# Mutating a nanobody against a Crp/Fnr family regulator

The target is a bacterial Crp/Fnr family transcriptional regulator.

Target sequence: MNISLLARDRAFAPITNFTRRSYLPLRRDALWLIKTGVVRTLTVLEDGTAVTLGLWGEGDIVGRVLSQANPYQIECLTPVEATLIPEQNWSEVTQAMLLHMQRSEEFIEILHYKQAESSLLRLFGWLAKRFGQEVEQGKRIDLRLTHQDIADIIGLTRVTVTRLLNEFKRLGVIQRQERQFVVMQDRDPYWHYEI

Starting nanobody, numbered sequentially: EVQLVESGGGLVQPGGSLRLSCAASGRTVIIKTMGWFRQAPGQEREFVALIRILSDSTDYSDSAKGRFTISRDNAKNTVYLQMNSLKPEDTGVYFCAAKPWKKKRFTYWGQGTQVTVSS

Backbone model:
């Protein structure tokens, strides 16, 4: 077996670059492997409402063949580098397929919180874990999500999301740095408390 | 407004194990951190373990480290304390506590559950 060609270098098509808010082409004979950046998968309901099916970053696969949704779109939320994995090479990405299923379930769990406040809190925690960068007061989410983007993710109106975000700022859950959210974390030492 | 209810205490022999549970109810989105404290008779209440709700990161007292594990169930706002290798000095009332986002102190407390470790 030729270990040097594994691999890691030449099993897949050349890297393709995509700008923010562009769409990855849909293929029935290949999967996209995300090398850098973040995409969302989405469908559109009869009334024109966008529904986010998932959020996918470095190391994730996405593609038409992973979904029965119609329509199905793959939108870049950041600049993206991605490569195609042809059907003959799908056996080489079995772990990525397992992770895709697991991450889909994590996303579904967030959507099943009965109260909008709880769903939004869990979404921010999940985004910070997956796409966050450590900063002094917590984690900064490396995505520029509009209130409408968030609404499409958790199935609320934009007005409701705006109200809840203002409440989260008042409670100290989040703050805004430029166009990015910072999810605040408990940085107090455990000995800095009184009973 | 948040309410905390502990369960799972009891009598156990040295070297045994217990699992404590704390169910949080009410407006639980205000909770930043949950923790466990214990109080032996005649002693001050002492920190045992904490878990930060969004990150799941944890801290332990020196006496708990290596023997106790704090965890939680995301879906039900329930926090657990798995206590292994229990010793008589672990005997006491165990309290669940919660820290709101804008506070530096644990301000919500449960009623406590008794843990007794003796032969």
């Amino acid at each position: 077996m030729n270990i040097s060609l594994l691999a890691r270098d030449r099993a897949f098509a050349p890297i393709t670059n995509f700008t923010r808010r562009s769409y990855l082409p849909l293929r029935r004979d290949a999967l996209w492997l995300i090398k850098t950046g973040v995409v969302r998968t989405l469908t559109v309901l009869e009334d024109g409402t966008a529904v986010t099916l998932g959020l996918w970053g470095e190391g994730d696969i996405v593609g038409r063949v992973l979904s029965q949704a119609n329509p199905y779109q793959i939108e870049c939320l950041t600049p993206v580098e991605a490569t195609l994995i042809p059907e003959q090479n799908w056996s080489e990405v079995t772990q990525a397929m397992l992770l895709h299923m697991q991450r889909s379930e994590e996303f579904i769990e967030i959507l099943h919180y009965k109260q909008a406040e709880s769903s939004l809190l869990r979404l921010f925690g999940w985004l910070a874990k997956r796409f966050g960068q450590e900063v002094e007061q917590g984690k900064r989410i490396d995505l520029r999500l509009t209130h409408q983007d968030i609404a499409d993710i958790i199935g609320l109106t934009r007005v409701t999301v705006t109200r809840l975000l203002n409440e989260f700022k008042r409670l100290g859950v989040i703050q805004r740095q430029e166009r990015q959210f910072v999810v605040m974390q408990d940085r107090d030492p455990y000995w800095h408390y009184e009973i | 407004e948040v309410q905390l209810v502990e369960s799972g205490g009891g009598l156990v022999q040295p070297g045994g194990s217990l699992r404590l549970s704390c169910a949080a109810s009410g407006r639980t989105v205000i909770i930043k951190t949950m923790g466990w404290f214990r109080q032996a008779p005649g002693q001050e209440r002492e920190f045992v373990a904490l878990i930060r709700i969004l990150s799941d990161s944890t801290d332990y007292s020196d006496s708990a480290k290596g023997r106790f594990t704090i965890s939680r169930d995301n879906a039900k706002n329930t926090v657990y304390l798995q206590m292994n290798s229990l010793k008589p000095e672990d005997t006491g009332v165990y309290f669940c506590a919660a820290k709101p986002w804008k506070k530096k102190r644990f301000t919500y407390w449960g009623q406590g559950t008794q843990v007794t470790v003796s032969s």

All structures and binding effects here are computed predictions, and however plausible, none has been measured.

## Step 1

Is L50Y/R52Y/W101E tolerated without loss of affinity?

Prediction: No, affinity drops sharply, and the starting design remains the template. The variant has no reliable pose. In the template, CDR3's Trp101 lies against target Gly172, Val173 and Met184, an uncharged patch that probably suits glutamate poorly. In CDR2, Arg52 hydrogen-bonds to the backbone of target Asp186, while Leu50 has no stable contact.

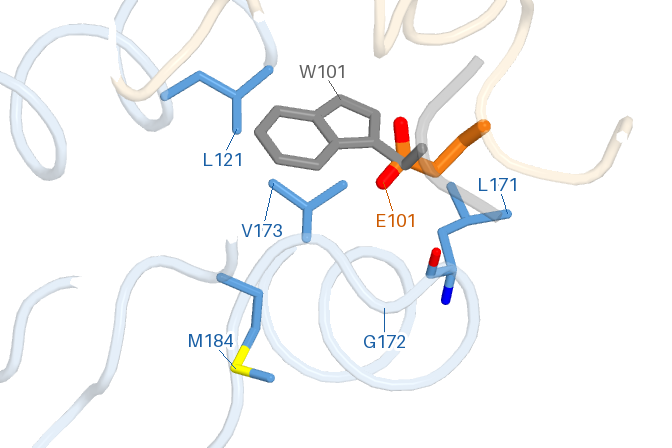
W101E near target Gly172, Val173 and Met184, with the old side chain gray, the new one orange and target residues blue. The close-ups each come from a single predicted structure, whose polar contacts are dashed; the text goes by what most predictions agree on, which may be fewer bonds.

## Step 2

Which way does affinity move with L54E/K104N/F106I?

Prediction: Steeply downward, with no dependable pose. The template's Leu54, in CDR2, rests on target helix residues Leu121 and Gly125, where burying a charge would likely be costly. In CDR3, Phe106 offers target Tyr193 a ring that isoleucine lacks, while Lys104 only grazes the target.

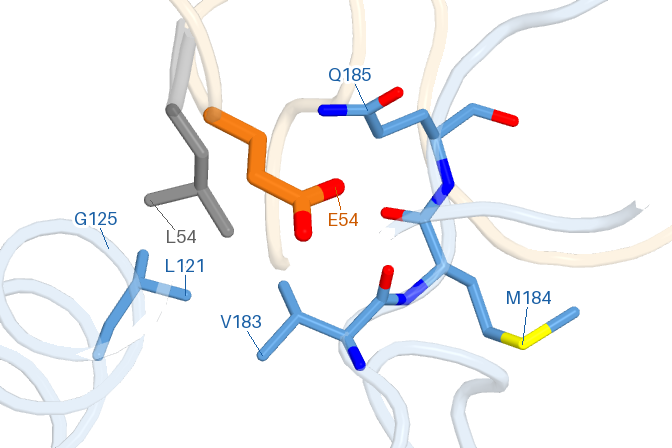
L54E, laid onto the template's pose, near target Leu121 and Gly125.

## Step 3

How does the I53Q/R105I variant bind compared with the template?

Prediction: More tightly, so it becomes the template. In CDR2, Ile53 only brushes target Arg122, whereas Gln53 hydrogen-bonds to it through the binder's backbone. In CDR3, Ile105 gives up arginine's salt bridge with target Glu194 to pack along His192, Tyr193 and Glu194. Binder Lys32 also gains a salt bridge with target Asp188. Either mutation could be responsible.

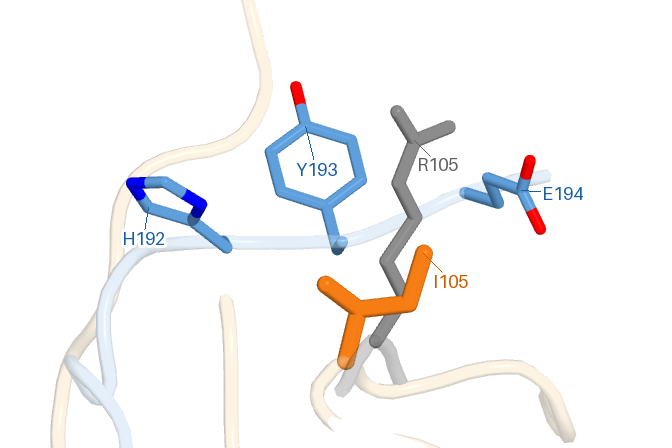
R105I beside target His192, Tyr193 and Glu194.

## Step 4

Does V29A/Q53I/I105R leave binding increased, decreased or unchanged?

Prediction: Decreased. Two of these mutations undo step 3: Ile53 loses the hydrogen bond to target Arg122, and Arg105 lies along target residues 192 to 194 without regaining its salt bridge. In CDR1, Val29 covers target Glu117, Ser118 and Leu121, but the smaller alanine reaches only Glu117.

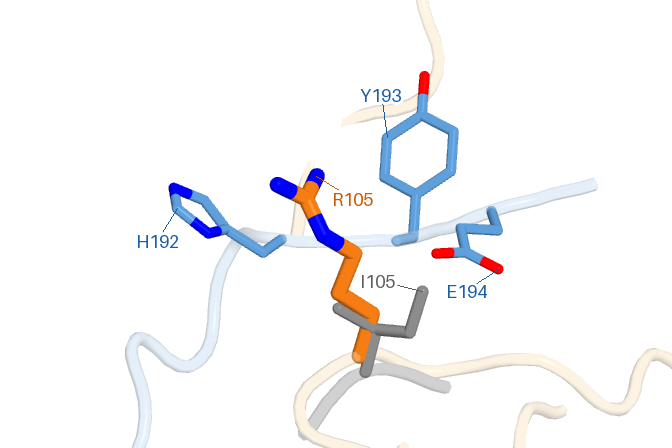
I105R beside target His192, Tyr193 and Glu194.

## Step 5

Suppose I30Y/R52N/W101L is introduced. What happens to binding?

Prediction: It probably weakens. Leu101 keeps only target Val173 of tryptophan's three partners. In CDR1, Tyr30 abandons isoleucine's packing on target Leu171, and Asn52 bonds to the backbone of target Met184 instead of Asp186. The pose shifts, and binder Arg27 loses its salt bridges with target Glu117 and Glu167.

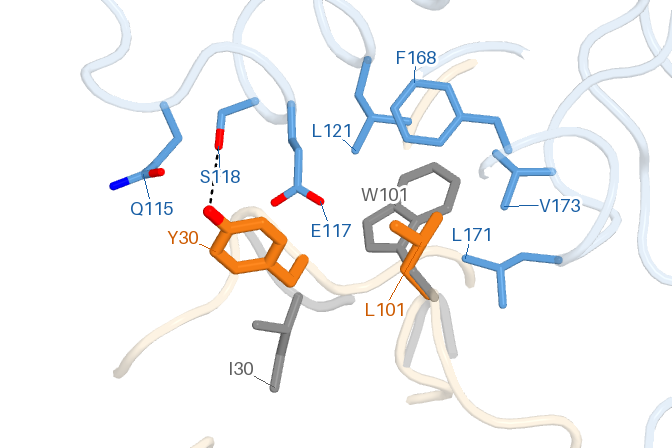
W101L and I30Y, with the old binder laid onto the new pose, near target Glu117, Leu171 and Val173.

## Step 6

Can the binder take L50G/L54M/D59E without losing affinity?

Prediction: No, affinity falls. Met54 actually reaches further than leucine, adding target Phe124 and Val183, and Glu59 stays against target Tyr190. Gly50, however, has no side chain to continue leucine's packing on that ring, and binder Arg27 loses both salt bridges. These losses may outweigh the gains.

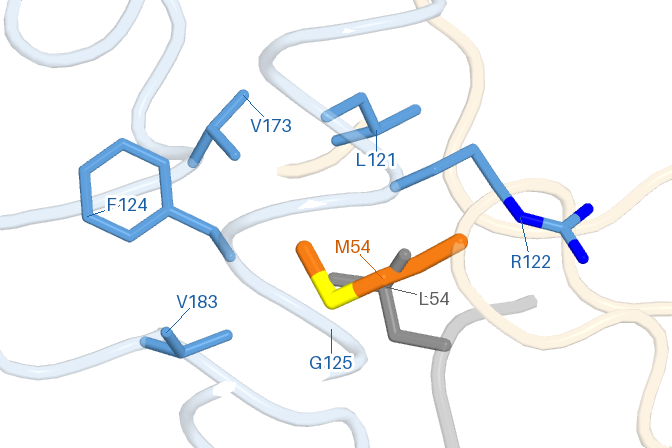
L54M among target Leu121, Phe124, Gly125 and Val183.

## Step 7

In which direction does K32N/Q53E/T107Y move affinity?

Prediction: Far downward. CDR1's Lys32 sits against target Asp186 and pairs with Asp188, while neutral Asn32 hardly reaches this acidic loop, a plausible cost. Glu53 keeps the backbone hydrogen bond to target Arg122, and Tyr107 loses threonine's faint contact with target Glu194. The pose shifts, again breaking binder Arg27's salt bridges.

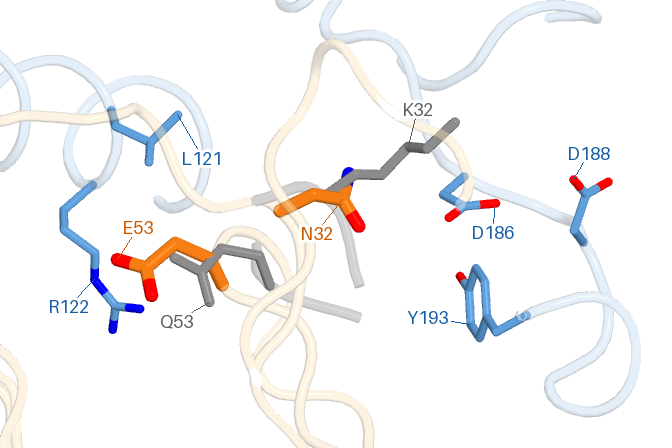
Q53E and K32N near target Arg122, Asp186 and Asp188.

## Step 8

How does I30L/R52P/K99R compare with the template in binding?

Prediction: It binds more tightly and becomes the template. In CDR3, Arg99 keeps lysine's salt bridge with target Asp186 and adds packing on Tyr193, an aromatic partner well suited to a flat guanidinium group. Leu30 stays on target Leu171. Pro52 makes no lasting contact, so arginine's hydrogen bond to the target's Asp186 backbone appears dispensable.

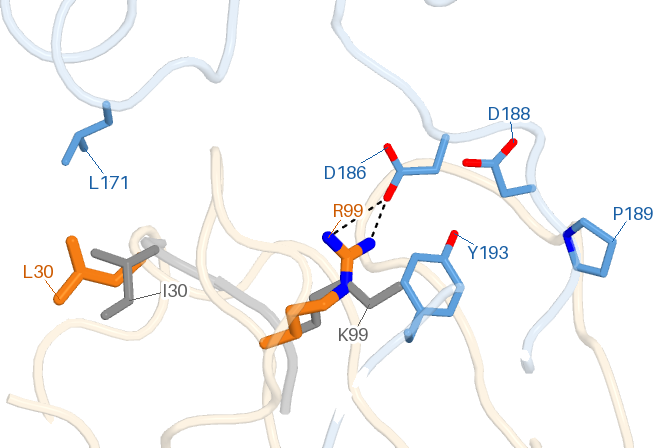
K99R and I30L near target Leu171, Asp186 and Tyr193.

## Step 9

Is binding increased, decreased or unchanged by M34I/K103S/I105V?

Prediction: Increased, and this variant is the new template. Val105 packs against target Glu194 as isoleucine does, and positions 34 (CDR1) and 103 (CDR3) have no stable target contact before or after. Elsewhere, binder Thr33 regains a hydrogen bond to target Asp186, and binder Leu54 reaches target Val183. The mutated residues' own contacts do not explain the gain.

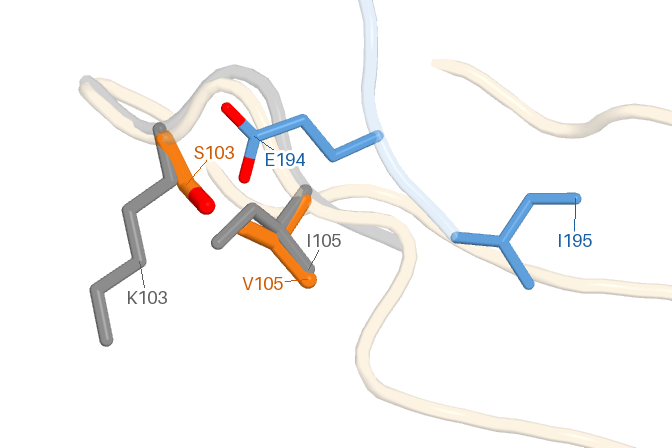
I105V and K103S, with target Glu194 and Ile195.

## Step 10

What would Q53I/W101F/V105R do to binding?

Prediction: It would probably weaken greatly. Phe101 holds target Gly172 and Val173 but loses Met184, suggesting that one ring is too small. Ile53 keeps a backbone hydrogen bond to target Arg122 but lacks glutamine's packing on Leu121 and Arg122. Arg105 forms a salt bridge with target Glu194, which fails to rescue the variant.

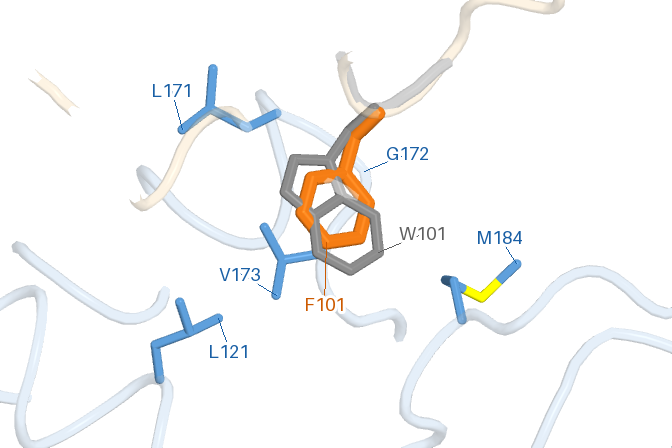
W101F beside target Gly172, Val173 and Met184.

## Step 11

Is R99G/W101H tolerated without loss of affinity?

Prediction: No, the loss is large, and no convincing pose emerges. Glycine can supply neither Arg99's salt bridge with target Asp186 nor its packing on Tyr193. Histidine is smaller and more polar than tryptophan, and probably covers the target's Val173 patch less well.

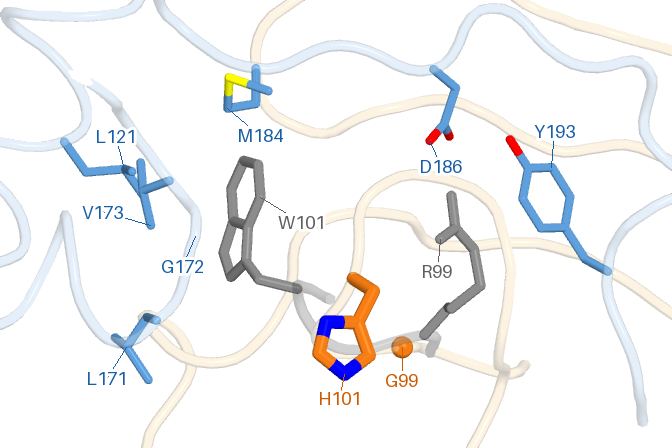
W101H and R99G, laid onto the template's pose, near target Val173, Met184, Asp186 and Tyr193.

## Step 12

Which way does affinity go with V29H/L50I/S55A?

Prediction: Downward. His29 touches target Glu117 but loses valine's hydrophobic contact with Leu121, and nearby binder Arg27 no longer pairs with target Glu117. In CDR2, Ile50 still meets target Tyr190, and Ala55, like serine, only skims target Gln185, so the contacts point tentatively to position 29.

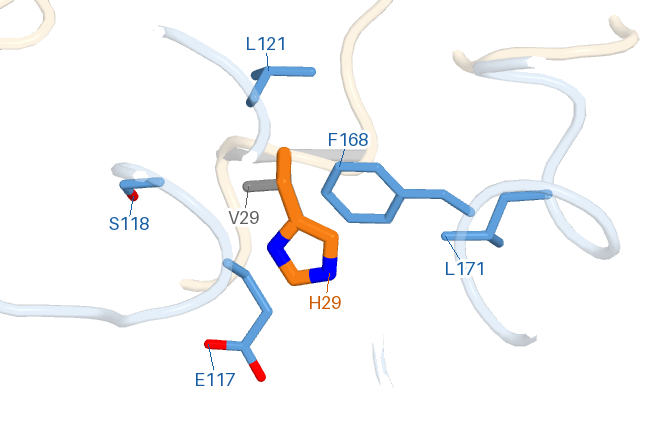
V29H near target Glu117, Ser118 and Leu121.

## Step 13

How does the L30G/V105F variant bind relative to the template?

Prediction: More weakly. Gly30 all but loses leucine's hydrophobic contact with target Leu171, and may loosen CDR1. Phe105 packs on target Glu194 just as valine does, finding no new partner for its ring. Binder Thr33 and Asp59 also lose hydrogen bonds to the target.

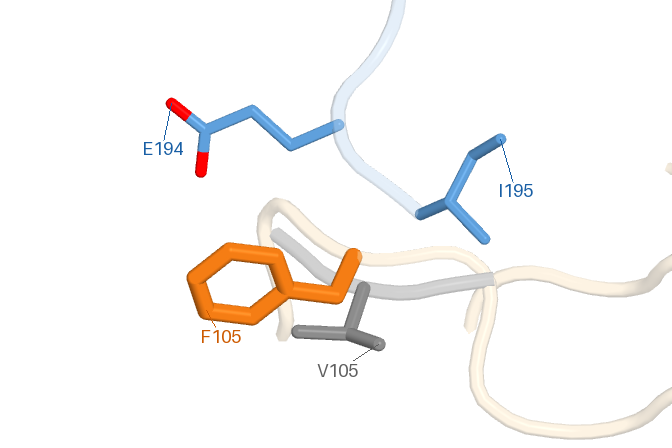
V105F beside target Glu194 and Ile195.

## Step 14

Does L30R/K32D/D59Y increase binding, decrease it or leave it unchanged?

Prediction: It decreases binding greatly, leaving no trustworthy pose. Each mutation could contribute. Arg30 brings charge to a hydrophobic contact with target Leu171, and Asp32 puts an acid where lysine pairs with target Asp186. Tyr59 replaces the small CDR2 aspartate that hydrogen-bonds to the backbone of target Tyr190.

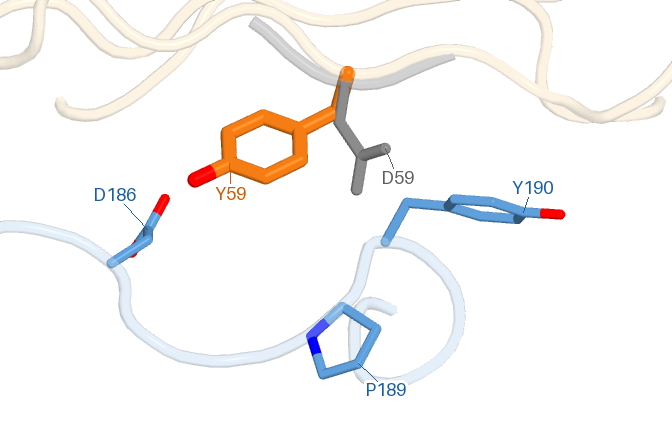
D59Y, laid onto the template's pose, near target Pro189 and Tyr190.

## Step 15

Suppose the binder carries R27K/L54I. What happens to binding?

Prediction: It probably weakens. Ile54 keeps leucine's contacts with target Leu121, Gly125 and Val183. Lys27 retains the positive charge but scarcely reaches target Glu117 and Glu167, both of which arginine bridges. This suggests that arginine's length and forked tip matter, although isoleucine's different shape may contribute.

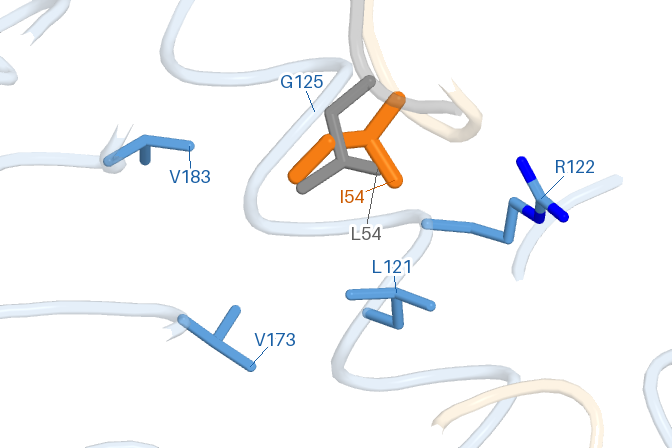
L54I against target Leu121, Gly125 and Val183.

## Step 16

Does affinity survive V29E/L54D intact?

Prediction: No, it falls steeply, and the pose cannot be placed with confidence. Both mutations put acids where hydrophobic side chains flank target Leu121. Burying them would likely be costly, and Glu29 could also be repelled by target Glu117.

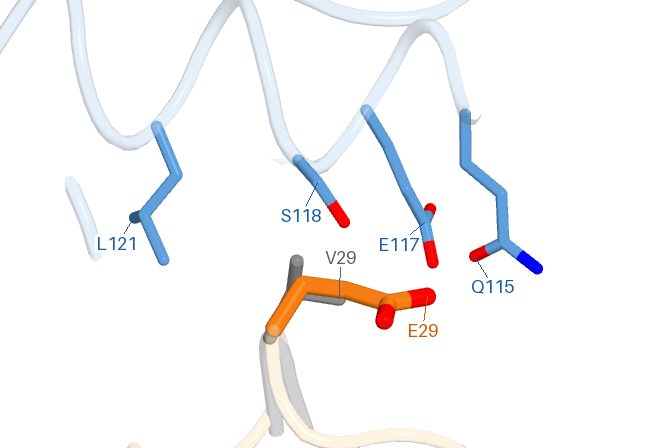
V29E, laid onto the template's pose, near target Glu117 and Leu121.

## Step 17

Where does R27N/D59L/R99M take affinity?

Prediction: Far downward. Asn27 loses both of arginine's salt bridges. Met99 still packs on target Tyr193 but cannot pair with Asp186, and Leu59 still touches target Tyr190 but cannot bond to its backbone. Packing alone apparently does not replace these polar interactions.

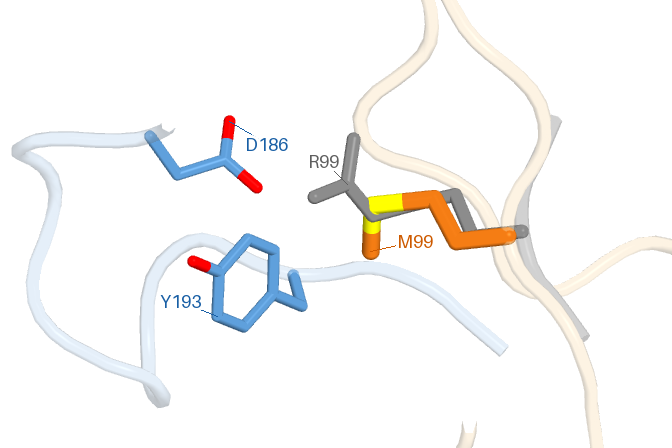
R99M near target Asp186 and Tyr193.

## What does this target want from a binder?

The best design is the template from step 9, carrying I30L/M34I/R52P/I53Q/K99R/K103S/R105V. It is predicted to bind far better than the starting nanobody, with a confidently modelled interface.

Final sequence: EVQLVESGGGLVQPGGSLRLSCAASGRTVLIKTIGWFRQAPGQEREFVALIPQLSDSTDYSDSAKGRFTISRDNAKNTVYLQMNSLKPEDTGVYFCAARPWKSKVFTYWGQGTQVTVSS

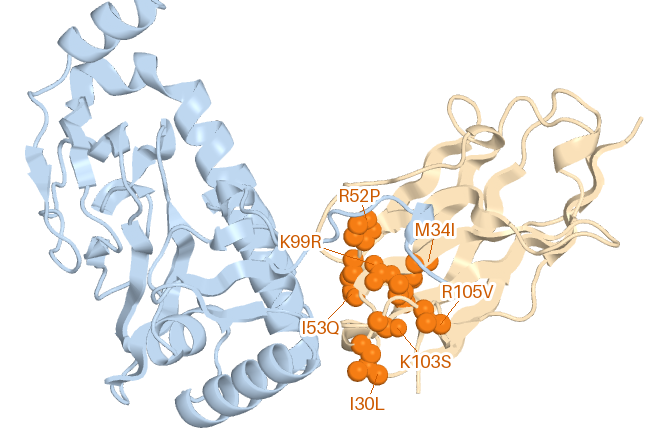
The final complex, with the target pale blue, the binder pale orange and side chains that differ from the start as orange spheres.

Because mutations always come in groups, the preferences at single positions are inferences. The predictions favor positive side chains facing the target's acids: binder Arg27 for target Glu117 and Glu167, and binder Lys32 and Arg99 for target Asp186. They also favor polar residues at binder Gln53, beside target Arg122, and binder Asp59, at the backbone of target Tyr190.

For packing, they favor binder Val29 and Leu54 around target Leu121, binder Leu30 on target Leu171, and binder Leu50 on target Tyr190. Binder position 101 does best with tryptophan, spanning target Gly172, Val173 and Met184. Binder Phe106 rests on target Tyr193, and a branched aliphatic residue at binder position 105 suffices against target Glu194.

The predictions argue against placing acids at binder positions 29, 54 or 101, shrinking Trp101, cutting Leu30 or Leu50 down to glycine, and giving up the salt bridges at positions 27, 32 and 99.